User: What is the target, and where does the binder sit?

Target: MQRKELQIEQVAAPVTWHLRLEVMYPGGSLRDVQLPDDFEGVHFGAYLENTLVGVISLFPDGKVAQFRKFAVKEYYQGQGIGRALLATVLTFCQTNGIEQLWCHARTTAEGFYEQIGMRRVGDLFYRGTLTYYRMEIDV

Starting binder: MAKSAEELFREDYSKLIKAIDEVSGKLDPEFVKDKLRELREYFEFVLSKKDEESLKKLVEVVDALHVKSGLNQREIDSFLYNADRVVRGE

The two are predicted to dock like this:
Amino acid sequence: MQRKELQIEQVAAPVTWHLRLEVMYPGGSLRDVQLPDDFEGVHFGAYLENTLVGVISLFPDGKVAQFRKFAVKEYYQGQGIGRALLATVLTFCQTNGIEQLWCHARTTAEGFYEQIGMRRVGDLFYRGTLTYYRMEIDV
Amino acid sequence: MAKSAEELFREDYSKLIKAIDEVSGKLDPEFVKDKLRELREYFEFVLSKKDEESLKKLVEVVDALHVKSGLNQREIDSFLYNADRVVRGE
């Protein structure tokens, strides 16, 4: 049996909203997952055949870009999908003259981002009961 | 020859209507009737108004029809992608 191939594509902001809701805001609404700048962002979806299994959203501002709403369906986690999505974002940044990529990472995910070459900047901070670092990479 | 975003959006709408018809037997008939009416309404608003609010309402209708009820994810995503292009003037 041939292994299903992961395909990562640039997608419209509305394509990402259902997966954001399912993974990040179970029990919420589509309005809860929308970002003010969604229609100005650059969005990517990861597909296994006809199934959208992961998303990430990029928000450039000059030569610096932030990514947000980085989510992979629970059933498909641990299969390299997140790494592939982030690698695609990094390639996009290189191609489009973006010089720095950053995010607010959960402290529990710091190791994942470090393995791809991102570095912690500054001290941890709180949002509610959760702790975060700003993580950066020069592109 | 490349098709315009409006041409692709209309083609995707037709495919989506056909796909909804094929799965409508699994859904409450009144729900399907109401959602198809709303789908047409906001489809037309995206074409005429080309604004983000019309697109958001279109997405709400599509989501309520539930992609998990047998609708093809690629067809829904294409529809929403081309709707966004119409709003952006592409």

Reply: It is a GNAT acetyltransferase domain-containing protein from Sphingobacterium psychroaquaticum. The binder, a 90-residue minibinder, lays its third helix against target Pro14, Trp17, His18 and Phe39, and its fourth across Glu9, Ala12, Val15 and Tyr47. All structures and outcomes here are model predictions, unverified by experiment.

User: Each trial mutates the template, the best design so far. Is E52F+E60Q likely to harm binding?

Reply: Yes, likely very harmful. Binder Glu52 packs against target Phe39, and binder Glu60 forms a salt bridge with target Arg31. The variant has no reliable pose, and neither mutation can be blamed alone.

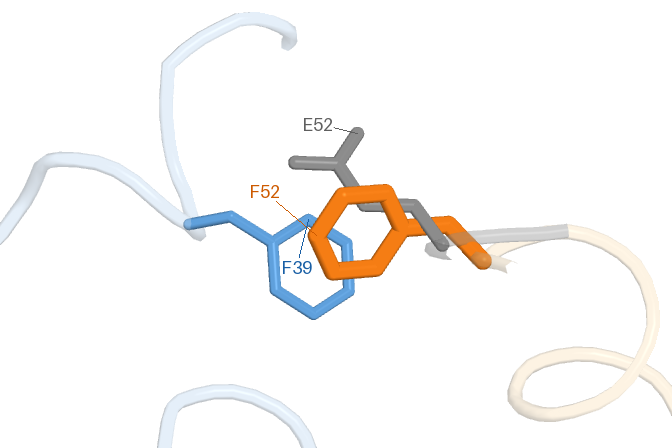
E52F beside target Phe39, with the old side chain gray, the new one orange and target residues blue. The close-ups each come from a single predicted structure, whose polar contacts are dashed; the description keeps to bonds found in a majority of the models.

User: Summarise the binding consequence of E52R.

Reply: Greatly enhanced predicted binding. Arg52 keeps the packing against target Phe39 and adds a salt bridge to target Glu40. Removing a negative charge near that glutamate plausibly relieves repulsion. This becomes the template.

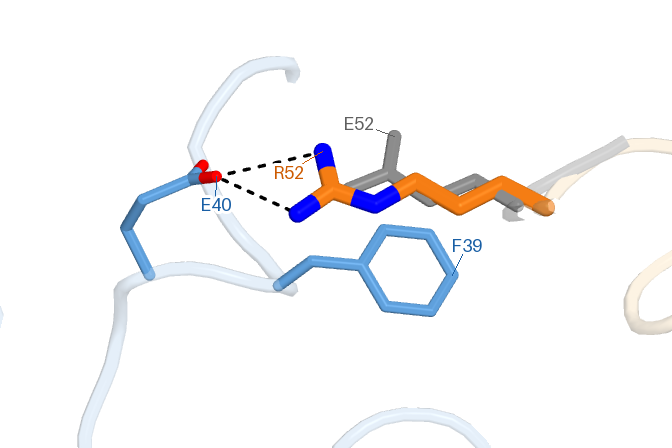
E52R with target Phe39 and Glu40.

User: Does D77W make the binder less effective?

Reply: Yes, it is predicted to. Binder Asp77, on the fourth helix, touches target Val15 and hydrogen-bonds to Tyr47. Tryptophan instead meets target Pro14, Trp17, Asp38 and Phe39 in a different pose, suggesting it is too bulky for the original spot.

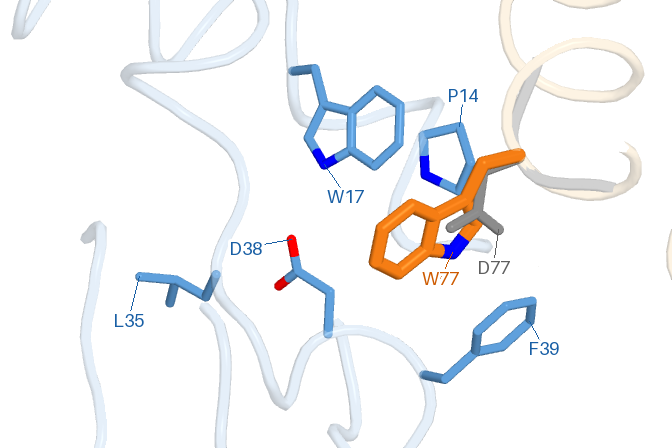
D77W, with the old binder laid onto the new pose, near target Pro14, Trp17, Leu35, Asp38 and Phe39.

User: Tell me what K56Q+R74M does to affinity.

Reply: It lowers predicted affinity sharply, leaving no dependable pose. Binder Lys56 lies against target Trp17 and Phe39. Binder Arg74 pairs with target Glu9, packs against Tyr47 and Asn50, and hydrogen-bonds to the Glu49 backbone. Both mutations remove positive charge, and either could be responsible.

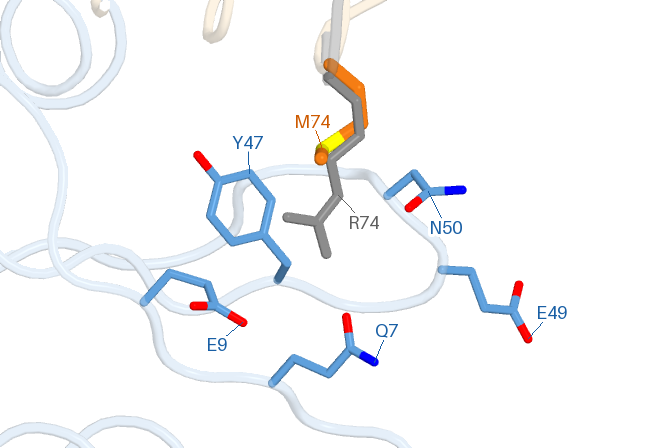
R74M with target Gln7, Glu9, Tyr47, Glu49 and Asn50.

User: Would D63E+D77V bind less well than the template?

Reply: Yes, far less well in the model, which cannot place it confidently. Binder Asp63 and Asp77 hydrogen-bond to target His18 and Tyr47 respectively. Glutamate may overreach, and valine's side chain cannot hydrogen-bond, but their effects are not separated.

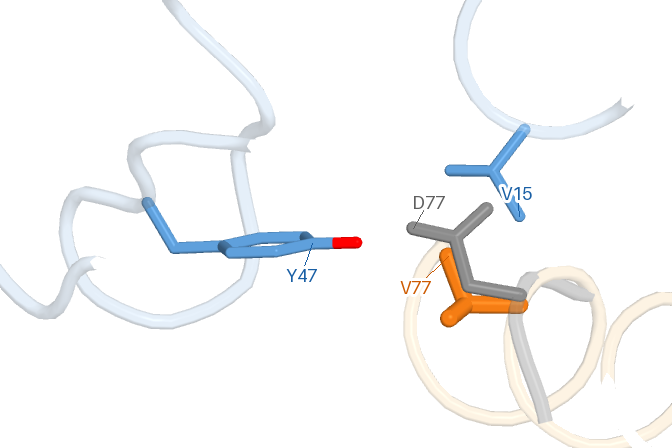
D77V laid onto the earlier pose, beside target Val15 and Tyr47.

User: Is D63L likely to be harmful?

Reply: Yes, likely very harmful. Leucine keeps aspartate's contact with target Leu30 and packs against His18, but loses the hydrogen bond to that histidine. Binder Glu60 also gains contact with Leu30, yet packing apparently cannot replace the polar bond.

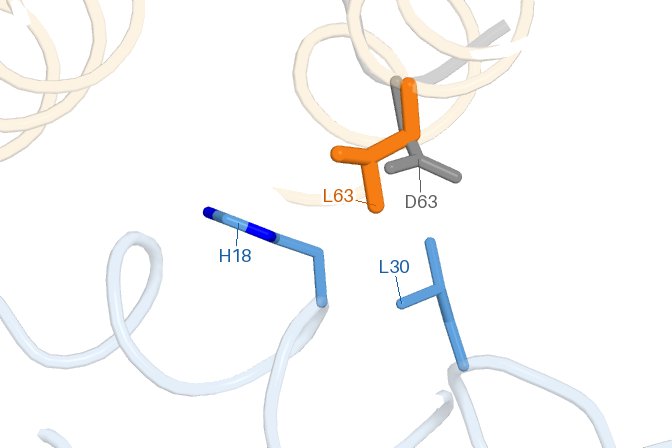
D63L with target His18 and Leu30.

User: Summarise what V59I+D77F means for binding.

Reply: Greatly reduced predicted binding, with no trustworthy pose. Binder Val59 rests on target Pro14 and Trp17. Both mutations add bulk, and phenylalanine cannot supply Asp77's bond to target Tyr47. Crowding is plausible at either position.

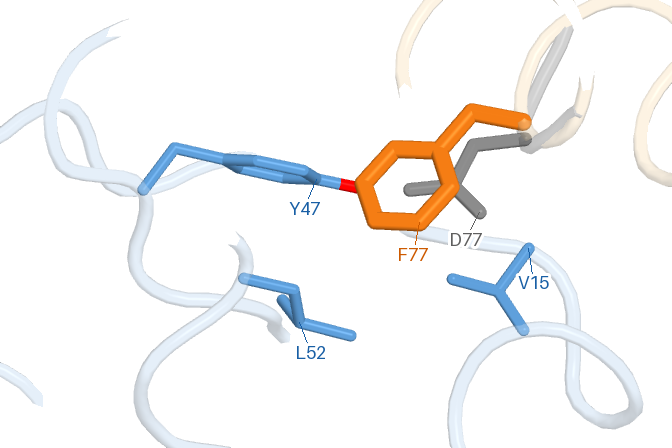
D77F laid onto the earlier pose, near target Val15, Tyr47 and Leu52.

User: Does R74T render the binder less effective?

Reply: Yes, far less effective by prediction, and no clear pose emerges. Threonine is short and uncharged, so it probably cannot match arginine's reach to target Glu9 and the Glu49 backbone.

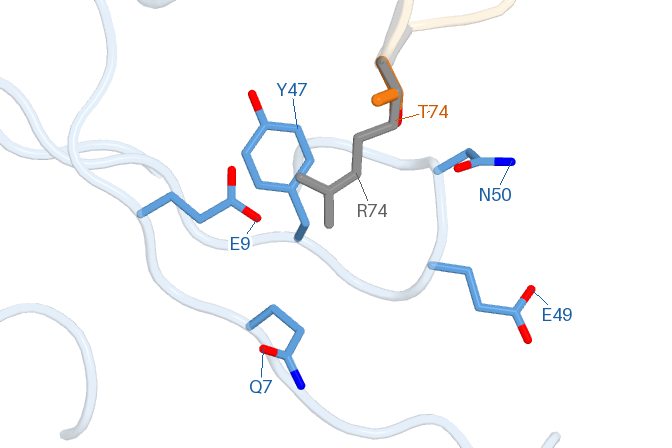
R74T laid onto the earlier pose, near target Gln7, Glu9, Tyr47, Glu49 and Asn50.

User: What does R52K+R88Q do to affinity?

Reply: It lowers predicted affinity greatly. Lys52 preserves arginine's contacts with target Phe39 and Glu40. Gln88, however, only grazes Phe39, whose backbone Arg88 hydrogen-bonds to, and binder Lys56 loses its packing there too. That suggests position 88 matters, though neither mutation is isolated.

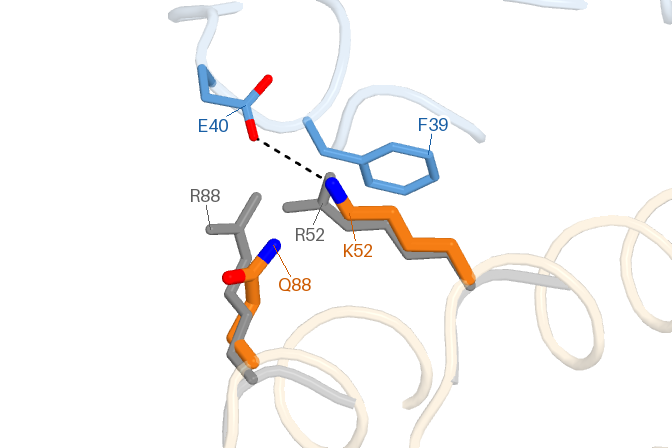
R52K+R88Q with target Phe39 and Glu40.

User: Would Y81T+D84V bind less well than the template?

Reply: No, it is predicted to bind better. Binder Tyr81 and Asp84 both pack against target Ala12. Thr81 merely brushes Ala12 and Val15, while Val84 covers Ala12 and Pro14, and binder Leu55 loses its Pro14 contact. Valine plausibly suits this nonpolar patch better than a charge, but the credit belongs to the pair. Both join Arg52 in the template.

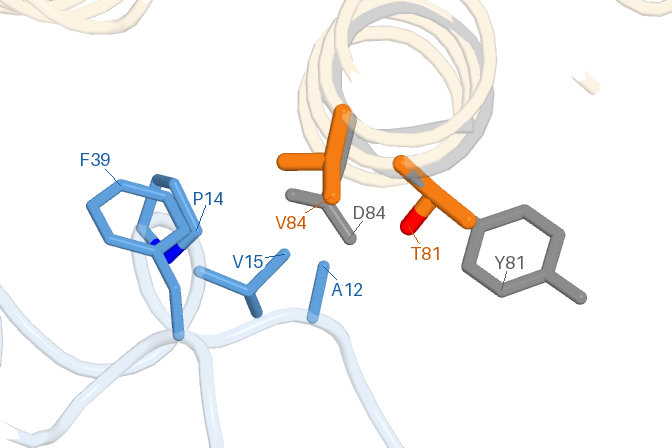
Y81T+D84V with target Ala12, Pro14, Val15 and Phe39.

User: Is K56E+V67D likely to harm binding?

Reply: Yes, likely severely. Binder Lys56 now touches target Trp17 and Gln34, and glutamate keeps only Trp17. Asp67, like valine, hardly reaches target His18. Binder Arg52 trades its Glu40 salt bridge for a hydrogen bond to Gln34, and Val84 gains contact with target Phe39. Added negative charge may be unwelcome on a site with several acidic residues.

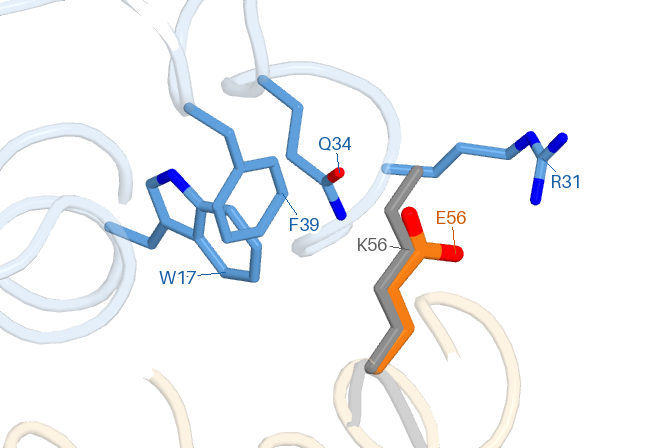
K56E with target Trp17, Arg31, Gln34 and Phe39.

User: Summarise the binding consequence of R74Q.

Reply: Greatly reduced predicted binding, without a settled pose. In this template, binder Arg74 also hydrogen-bonds to target Gln7. Glutamine is polar but cannot form the Glu9 salt bridge, so polarity alone seems insufficient.

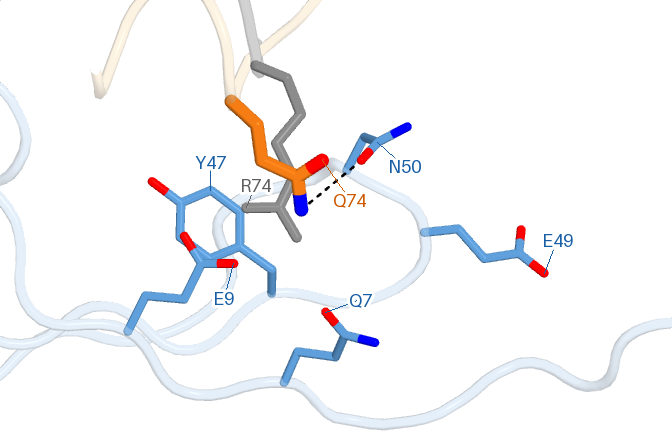
R74Q with target Gln7, Glu9, Tyr47, Glu49 and Asn50.

User: Does E60P+V67N make the binder less effective?

Reply: Yes, much less effective in the model. Pro60 packs against target Leu30, which glutamate only skims, and position 67 stays marginal to target His18. These contacts don't explain the loss, though proline may distort the third helix.

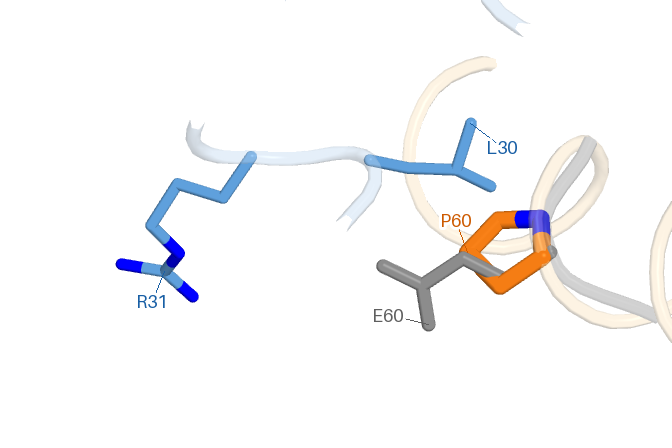
E60P with target Leu30 and Arg31.

User: Tell me what V59A does to affinity.

Reply: It leaves predicted affinity about unchanged. Alanine keeps valine's contact with target Trp17 but loses Pro14, while binder Glu60 regains its salt bridge to target Arg31. A smaller side chain seems tolerated, but the template keeps valine.

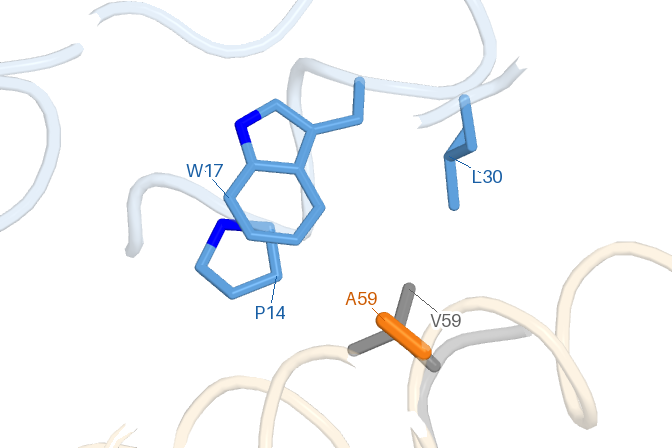
V59A with target Pro14, Trp17 and Leu30.

User: Would V59A+R74K bind less well than the template?

Reply: Yes, less well by prediction. The contact changes of V59A recur, and it is neutral alone, which points to Lys74. Lysine retains the salt bridge to target Glu9 and the packing against Tyr47 and Asn50, but drops the hydrogen bonds to Gln7 and the Glu49 backbone. Arginine's branched tip probably offers more than charge.

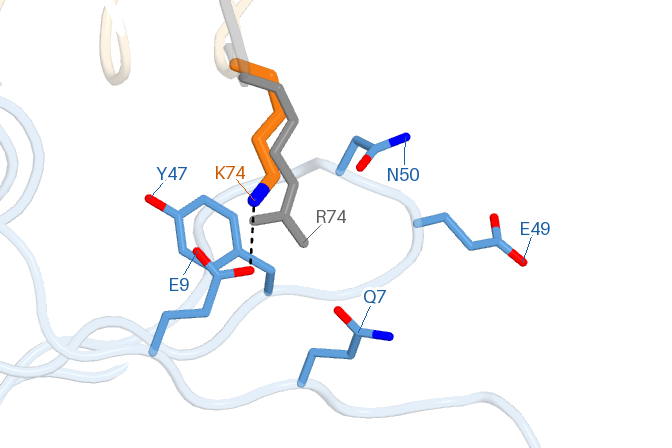
R74K with target Gln7, Glu9, Tyr47, Glu49 and Asn50.

User: Is R52F likely to be harmful?

Reply: No, likely neutral, and the template keeps arginine. Phenylalanine packs against target Phe39 without the Glu40 salt bridge. Aromatic packing may compensate, or the gain from E52R may have come mostly from removing glutamate.

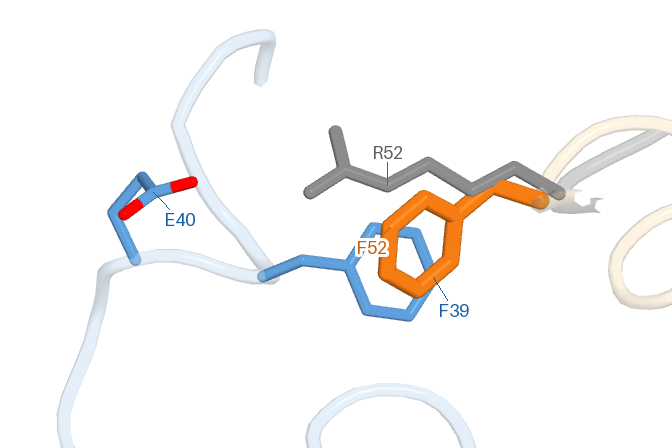
R52F with target Phe39 and Glu40.

User: Summarise what R74E means for binding.

Reply: Greatly reduced predicted binding, with no reliable pose. Glutamate puts a negative charge where arginine pairs with target Glu9, presumably turning attraction into repulsion.

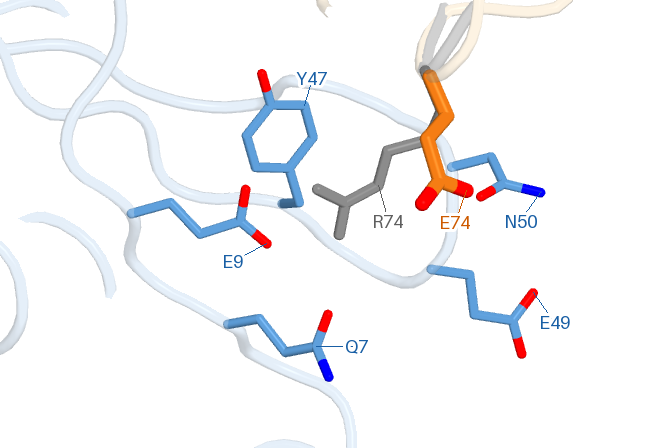
R74E laid onto the earlier pose, near target Gln7, Glu9, Tyr47, Glu49 and Asn50.

User: Does E30Q render the binder less effective?

Reply: No, it is predicted to be about equally effective. Position 30, on the binder's second helix, makes no lasting target contact with either side chain. Binder Glu60 again pairs with target Arg31, without evident benefit. The template stands.

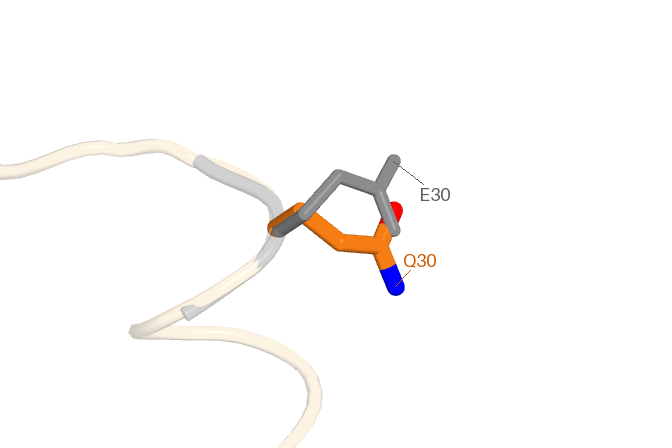
E30Q, with no target residue close enough to draw.

User: What does R74E+V84I do to affinity?

Reply: It lowers predicted affinity greatly, and the pose is uncertain. R74E does this alone, so little can be learned about isoleucine replacing Val84 against target Ala12 and Pro14.

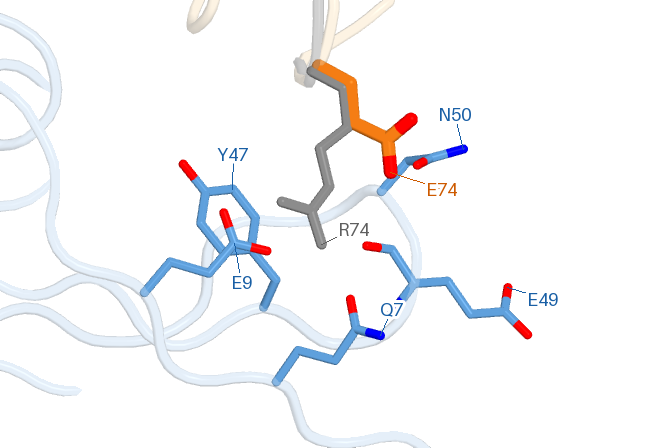
R74E laid onto the earlier pose, beside target Gln7, Glu9, Tyr47, Glu49 and Asn50.

User: Which design is best overall?

Reply: The one carrying E52R+Y81T+D84V, predicted to bind far better than the start, with a confidently modelled interface.

Final binder: MAKSAEELFREDYSKLIKAIDEVSGKLDPEFVKDKLRELREYFEFVLSKKDRESLKKLVEVVDALHVKSGLNQREIDSFLTNAVRVVRGE

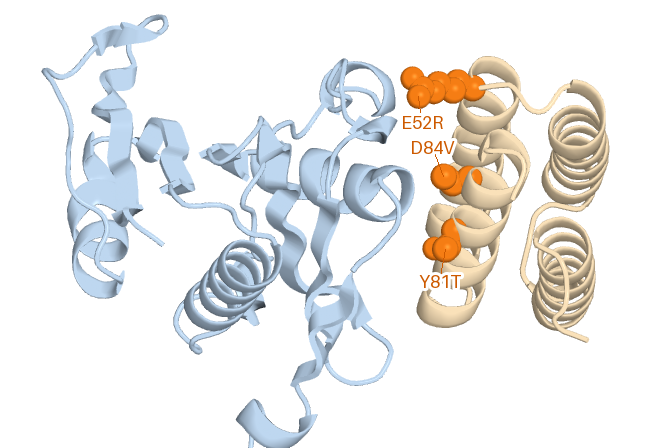
The final complex, with the target pale blue, the binder pale orange and the changed side chains as orange spheres.

User: What does this target want from a binder?

Reply: The predictions favor arginine at binder position 74, reaching target Gln7, Glu9 and the Glu49 backbone. They favor aspartates at 63 and 77, hydrogen-bonding to target His18 and Tyr47. Position 52 does well with arginine or phenylalanine against target Phe39, and 59 with valine or alanine against Trp17. Thr81 and Val84 are favored together by target Ala12 and Pro14. Lys56 and Arg88 seem worth keeping, though they are only changed in paired mutations.

The predictions argue against replacing Arg74, even with lysine, and against an acid at 52, leucine at 63 or bulky aromatics at 77. Less certainly, they disfavor added negative charge or proline along the third helix.